# Fitting a minibinder to a Burkholderiales core-binding domain

The surface covered by the binder has two parts: a helical face bearing leucines, glutamines and a tyrosine, and a neighbouring loop bearing tyrosine, tryptophan, glycine and histidine. It belongs to a core-binding (CB) domain-containing protein from Burkholderiales. All structures and outcomes here are computed, with no binding measurements behind them.

Target sequence: MGQHIRLTSREIAYFTYLTDIEPVGIKTLDDLDAYIRRCKRHYWGHSPQTRQLHRLIDEALASCMASIQASA

Starting design, a 91-residue minibinder: SEEERIEFFIILMKLLHKIANEILRLLGLDPEDEEVRRVLEKYFEEILREVESLGFRANPRNYKRYYYFFKQFFSNPDFLDALKAIKRKKQ

Predicted starting complex, target first:
């Protein structure tokens, strides 16, 4: 039963706010990883500003992962 | 405040990518193409420096001013010619 995850409404809203891409159908950690990769492809580039946005996305992911692990 | 700076930053990045991706879609170019990315990264760096030099302040009320500024910047013929040159190579 630890193979499936579910994002909270708050987490979904925050990812959507950051990225304009709603995380839909996230059921596994692989789904979440694929979603993060999709966001980073949409916000392509290596400028300092793009890296900062990627850091905000990674911070949101880390917070989400901590919440998932605490609930497992 | 720091929260306003982060919100402003997020708004700018979303707007830049929205306009750039729309232009790429109209030109039939792939944003994952390395040649395309090099051109776009160059002009993103330039437009962000221009925003800072113009003293635009973090303020949600200025969204339309940023939108018009970015649209004018992306109408730059050097930028469009660089993208069209890539498109011609791929035909």

The binder's first helix lies against target Y17, L18, Q49, L53 and L56, while its second runs past target W44, G45 and H46. Each variant makes one replacement in the best design so far and is compared with that design.

## Variant 1: L48V

Binder L48, in the second helix, rests against target Q49. With L48V, predicted binding is unchanged. Valine still reaches Q49, so the shorter side chain appears sufficient. Leucine stays.

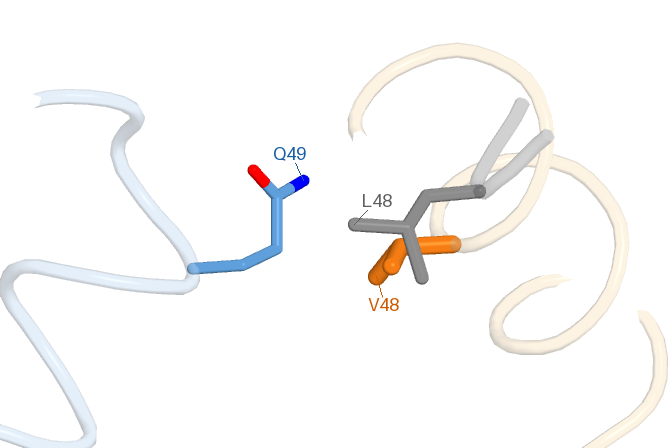
L48V beside target Q49, with the old side chain gray, the new one orange and target residues blue. The close-ups each come from a single predicted structure, whose polar contacts are dashed; only those that persist from model to model count as bonds in the text.

## Variant 2: H17V

H17V replaces a first-helix histidine that lies against target Y43 and W44. The variant is a poorer predicted binder and is set aside. It yields no reliable bound structure, but small, nonpolar valine may be a poor match for this aromatic, partly polar site.

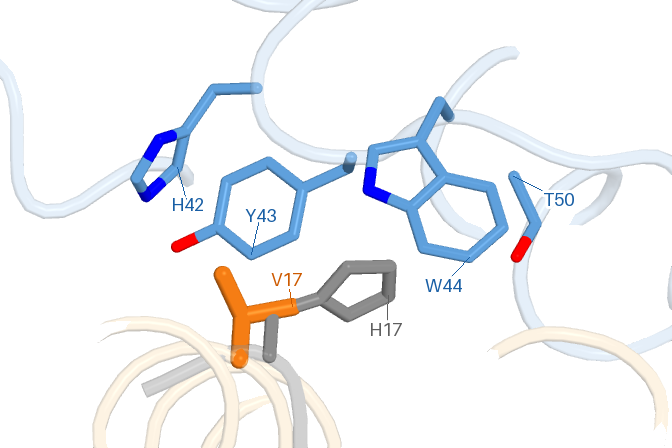
H17V with target H42, Y43, W44 and T50.

## Variant 3: E41K

Binder E41, in the second helix, touches target G45 and H46 and hydrogen-bonds to the H46 backbone. E41K is predicted to weaken binding, so glutamate stays. The binder's placement becomes uncertain. One possible cause is that lysine's side chain cannot accept a hydrogen bond as glutamate's can.

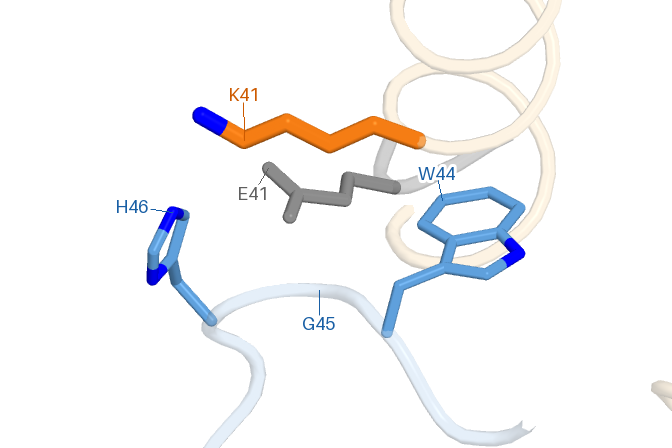
E41K near target W44, G45 and H46.

## Variant 4: F44L

Binder F44, in the second helix, leans on target W44. F44L leaves predicted affinity about level and is not kept. Leucine only grazes target W44, S47 and T50, suggesting that the ring's contact contributes little.

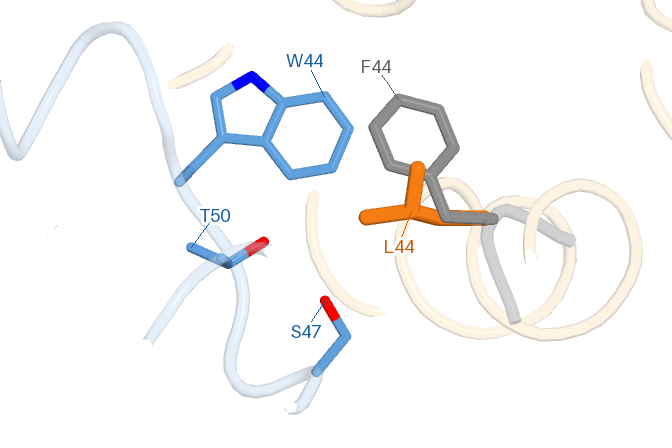
F44L among target W44, S47 and T50.

## Variant 5: H17T

H17T puts threonine in place of the binder histidine that meets target Y43 and W44. Predicted binding holds steady, and histidine remains. Threonine contacts target H42 and Y43, while binder K14 loses touch with target L18. Threonine is about the size of valine, so its hydroxyl may be why it is better tolerated.

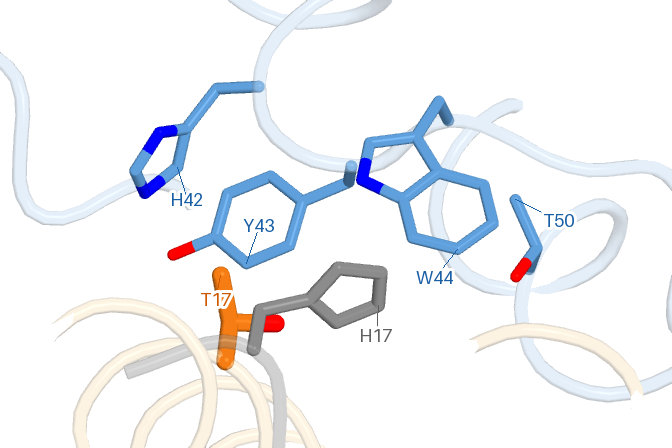
H17T alongside target H42, Y43, W44 and T50.

## Variant 6: R37F

Binder R37, in the second helix, lies against target W44. With R37F, predicted affinity rises, and this becomes the best design so far.

Phenylalanine settles on target G45 and H46. Binder A20 and P31 now touch target W44, and binder N21 hydrogen-bonds to the backbone of target H42. In exchange, binder E32 loses its salt bridge to target R41, and binder E41 no longer packs against G45 and H46. Swapping a long, positive side chain for a neutral one may let the target loop sit more snugly.

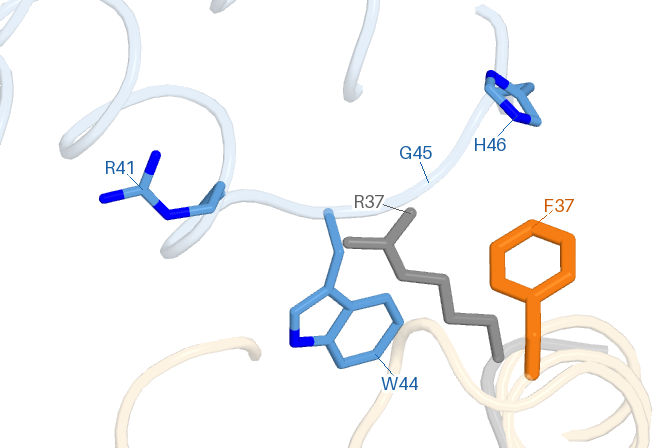
R37F with target R41, W44, G45 and H46.

## Variant 7: H17V

In the design carrying F37, binder H17 touches target Y43 and W44 and also hydrogen-bonds to the W44 backbone. Here H17V is predicted to weaken binding sharply, and histidine is retained. No dependable bound structure emerges. Valine's side chain cannot form a hydrogen bond, which may explain the loss.

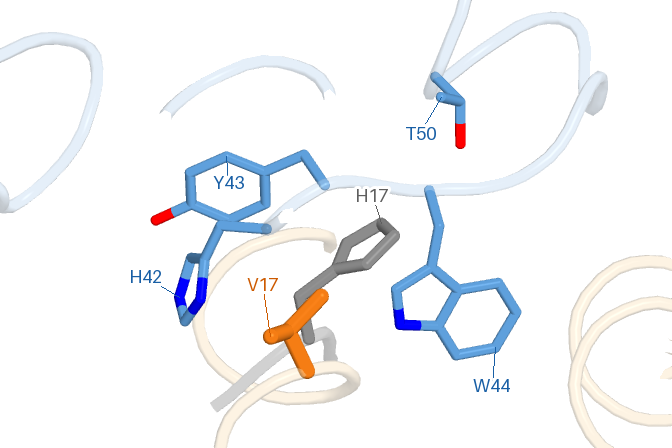
H17V facing target H42, Y43, W44 and T50.

## Variant 8: F37K

F37K replaces the binder ring resting on target G45 and H46. Predicted binding is reduced, so phenylalanine stays. Lysine finds no lasting contact, binder N21 loses its hydrogen bonds to target H42, and binder P31 leaves target W44. Both arginine and lysine trail phenylalanine, suggesting that a long, positive side chain suits this spot poorly.

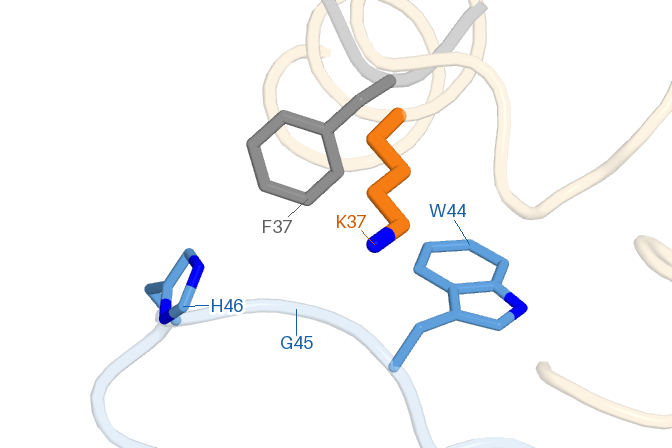
F37K near target W44, G45 and H46.

## Variant 9: E7Q

Binder E7, in the first helix, only brushes target Y17. E7Q makes no real difference to predicted binding and is dropped. Glutamine's contact is equally faint, so the charge probably matters little at this edge.

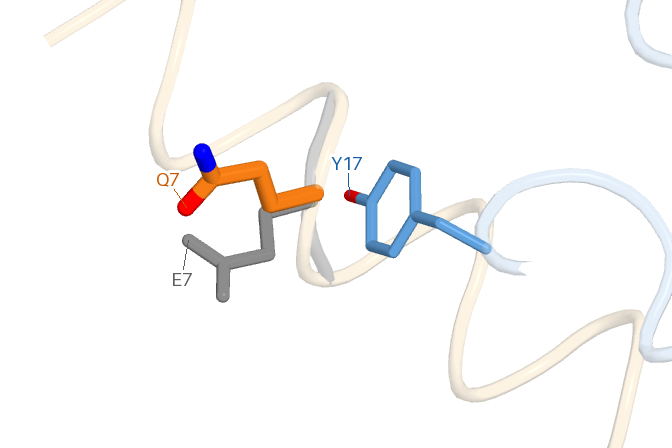
E7Q beside target Y17.

## Variant 10: H17Y

H17Y replaces the binder histidine that touches target Y43 and W44 and bonds to the W44 backbone. The variant is a far better predicted binder and becomes the best design so far, with F37 carried along.

Tyrosine keeps those interactions, adds contact with target H42 and forms a hydrogen bond to target T50. Binder L24 now meets target W44 as binder A20 loses it, and binder E52 meets target Q49. A larger ring tipped with a hydroxyl probably fills the site better, linking the target's loop to the helix that follows it.

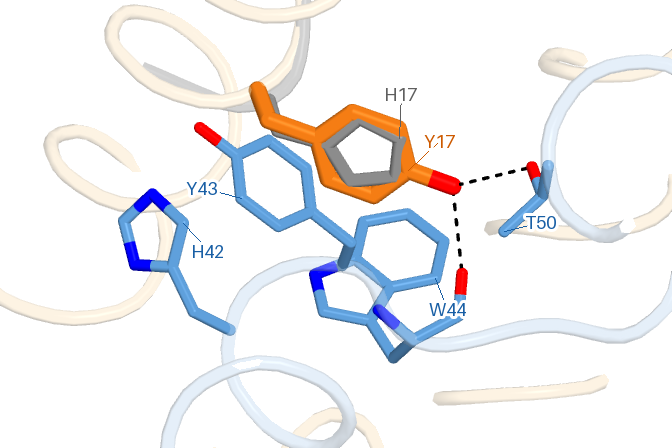
H17Y among target H42, Y43, W44 and T50.

## Variant 11: I6Q

Binder I6, in the first helix, makes glancing contact with target L56. After I6Q, predicted affinity is much the same, and isoleucine stays. Glutamine sits more fully against L56, a reminder that added contact need not bring a predicted gain.

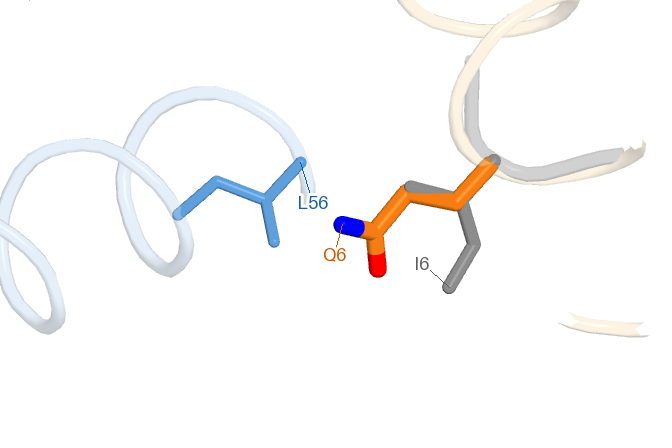
I6Q next to target L56.

## Variant 12: E41D

Binder E41 now has no consistent contact with the target. Predicted binding is unchanged by E41D, which is not adopted. Aspartate keeps the charge and also stays clear of the target, so the shortening probably costs nothing.

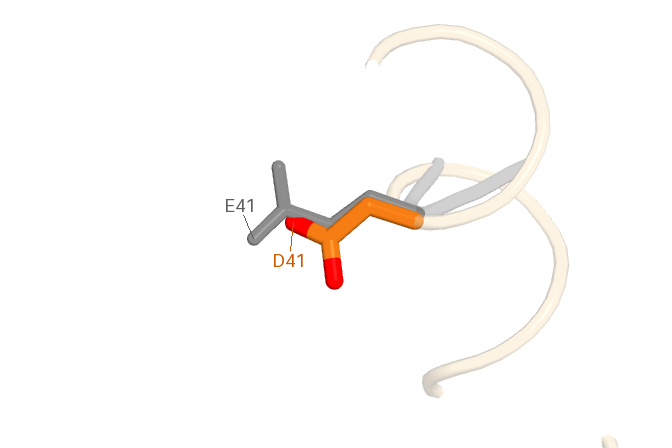
E41D, with no target residue close enough to be drawn.

## Variant 13: F37Q

In the best design so far, binder F37 lies on target G45. F37Q is about as good a predicted binder, and phenylalanine remains.

Glutamine touches target W44, and binder E41 regains target G45 and its hydrogen bond to the H46 backbone. Other interactions lapse, including binder M13 against target T50 and the hydrogen bond from binder E52 to target Q49. These shifts may cancel out. With binder Y17 present, a neutral side chain seems enough at position 37, even without a ring.

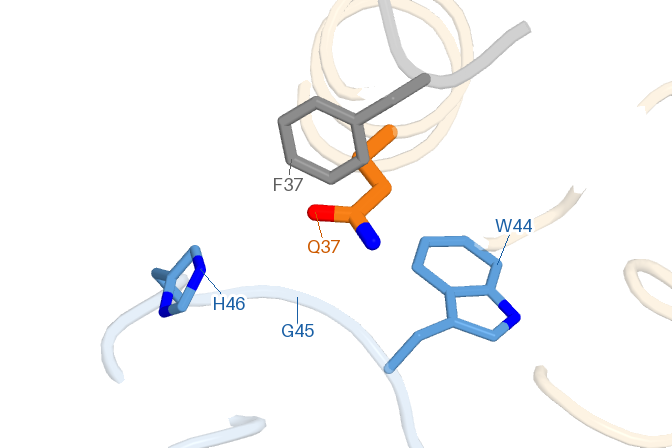
F37Q with target W44, G45 and H46.

## Variant 14: N21Y

Binder N21, in the first helix, touches target H42 and hydrogen-bonds to its backbone, its side chain and target W44. With N21Y, predicted affinity falls, so asparagine stays. Tyrosine keeps the bonds to the backbone and W44 but loses the one to the H42 side chain. Binder L24 and P31 also part from W44, perhaps because the ring crowds the site.

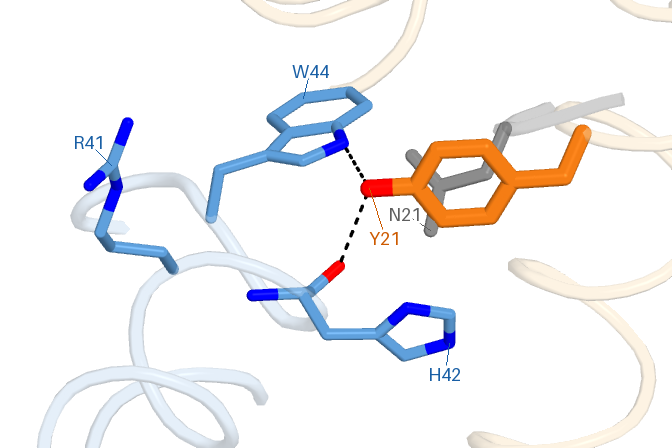
N21Y near target R41, H42 and W44.

## Variant 15: N21H

N21H puts a smaller ring in place of the binder asparagine bonded to target H42 and W44. It too is predicted to weaken binding and is set aside. Histidine touches both residues but keeps only the hydrogen bond to the H42 backbone. Both rings lose the bond to the H42 side chain, suggesting that asparagine's compact amide has the more suitable geometry.

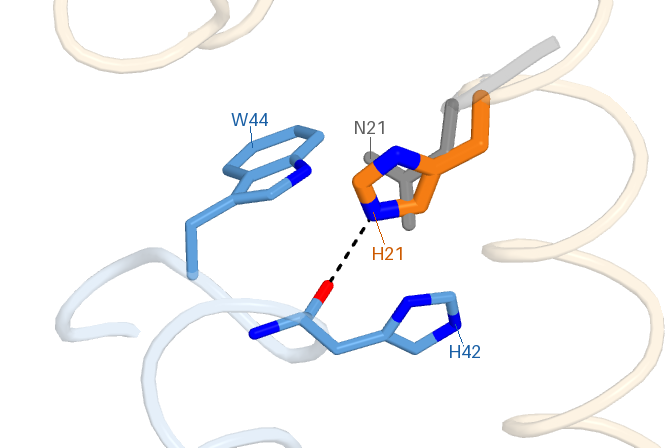
N21H beside target H42 and W44.

## Variant 16: F44L

Binder F44 still rests on target W44 in the design carrying Y17 and F37. F44L leaves predicted binding where it was, and phenylalanine stays. Leucine maintains the W44 contact, so a nonaromatic hydrophobic side chain appears adequate.

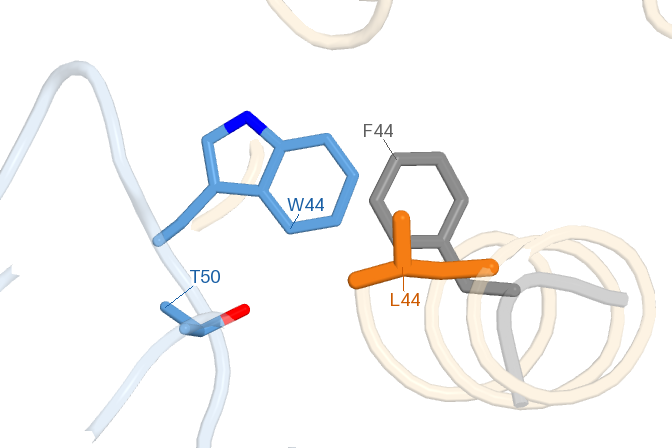
F44L with target W44 and T50.

## Variant 17: P31S

Binder P31, in the loop between the first two helices, touches target W44. Predicted affinity barely moves with P31S, and proline is retained. Serine also touches W44, though binder L24 no longer does. Proline's rigid ring seems dispensable.

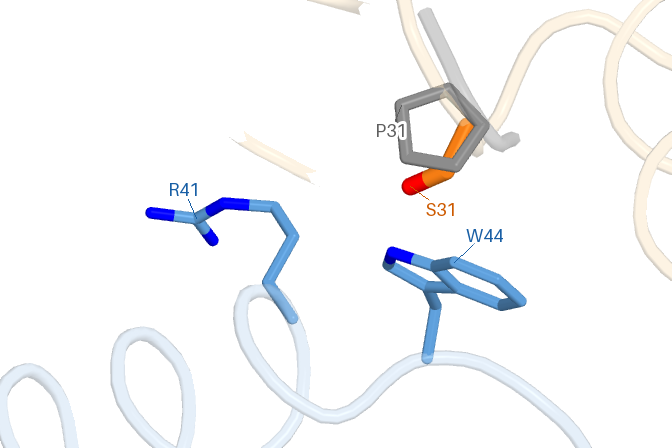
P31S near target R41 and W44.

## What this target wants from a binder

The best design overall is H17Y+R37F, a far better predicted binder than the start, with a confidently modelled interface.

Final design: SEEERIEFFIILMKLLYKIANEILRLLGLDPEDEEVFRVLEKYFEEILREVESLGFRANPRNYKRYYYFFKQFFSNPDFLDALKAIKRKKQ

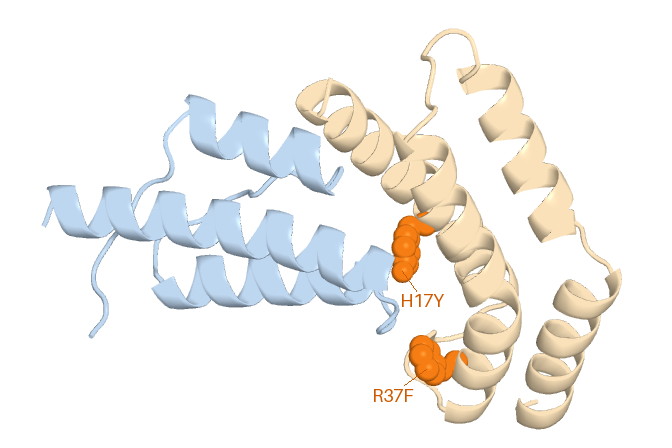
The whole final complex, with the target pale blue, the binder pale orange and the side chains that differ from the start as orange spheres.

The predictions favor close packing and hydrogen bonding around target H42, Y43 and W44. Binder position 17 does best with tyrosine, which meets all three and bonds to target T50. Position 21 favors the compact amide of asparagine, and position 37 a neutral side chain, either phenylalanine or, with binder Y17 present, glutamine.

Binder L24, P31, L40 and F44 surround target W44. On the helical face, binder F9, I10 and M13 supply hydrophobic contact with target L18, L53 and L56, while binder K14 forms a salt bridge with target D20. These four binder residues are never varied, so their importance is inferred from structure alone. Binder positions 6, 7, 31, 44 and 48 tolerate the replacements tried.

The predictions argue against valine at binder position 17, rings at 21, and long, positive side chains at 37. At binder position 41, aspartate is tolerated in the later design, while lysine reduces predicted binding in the starting one.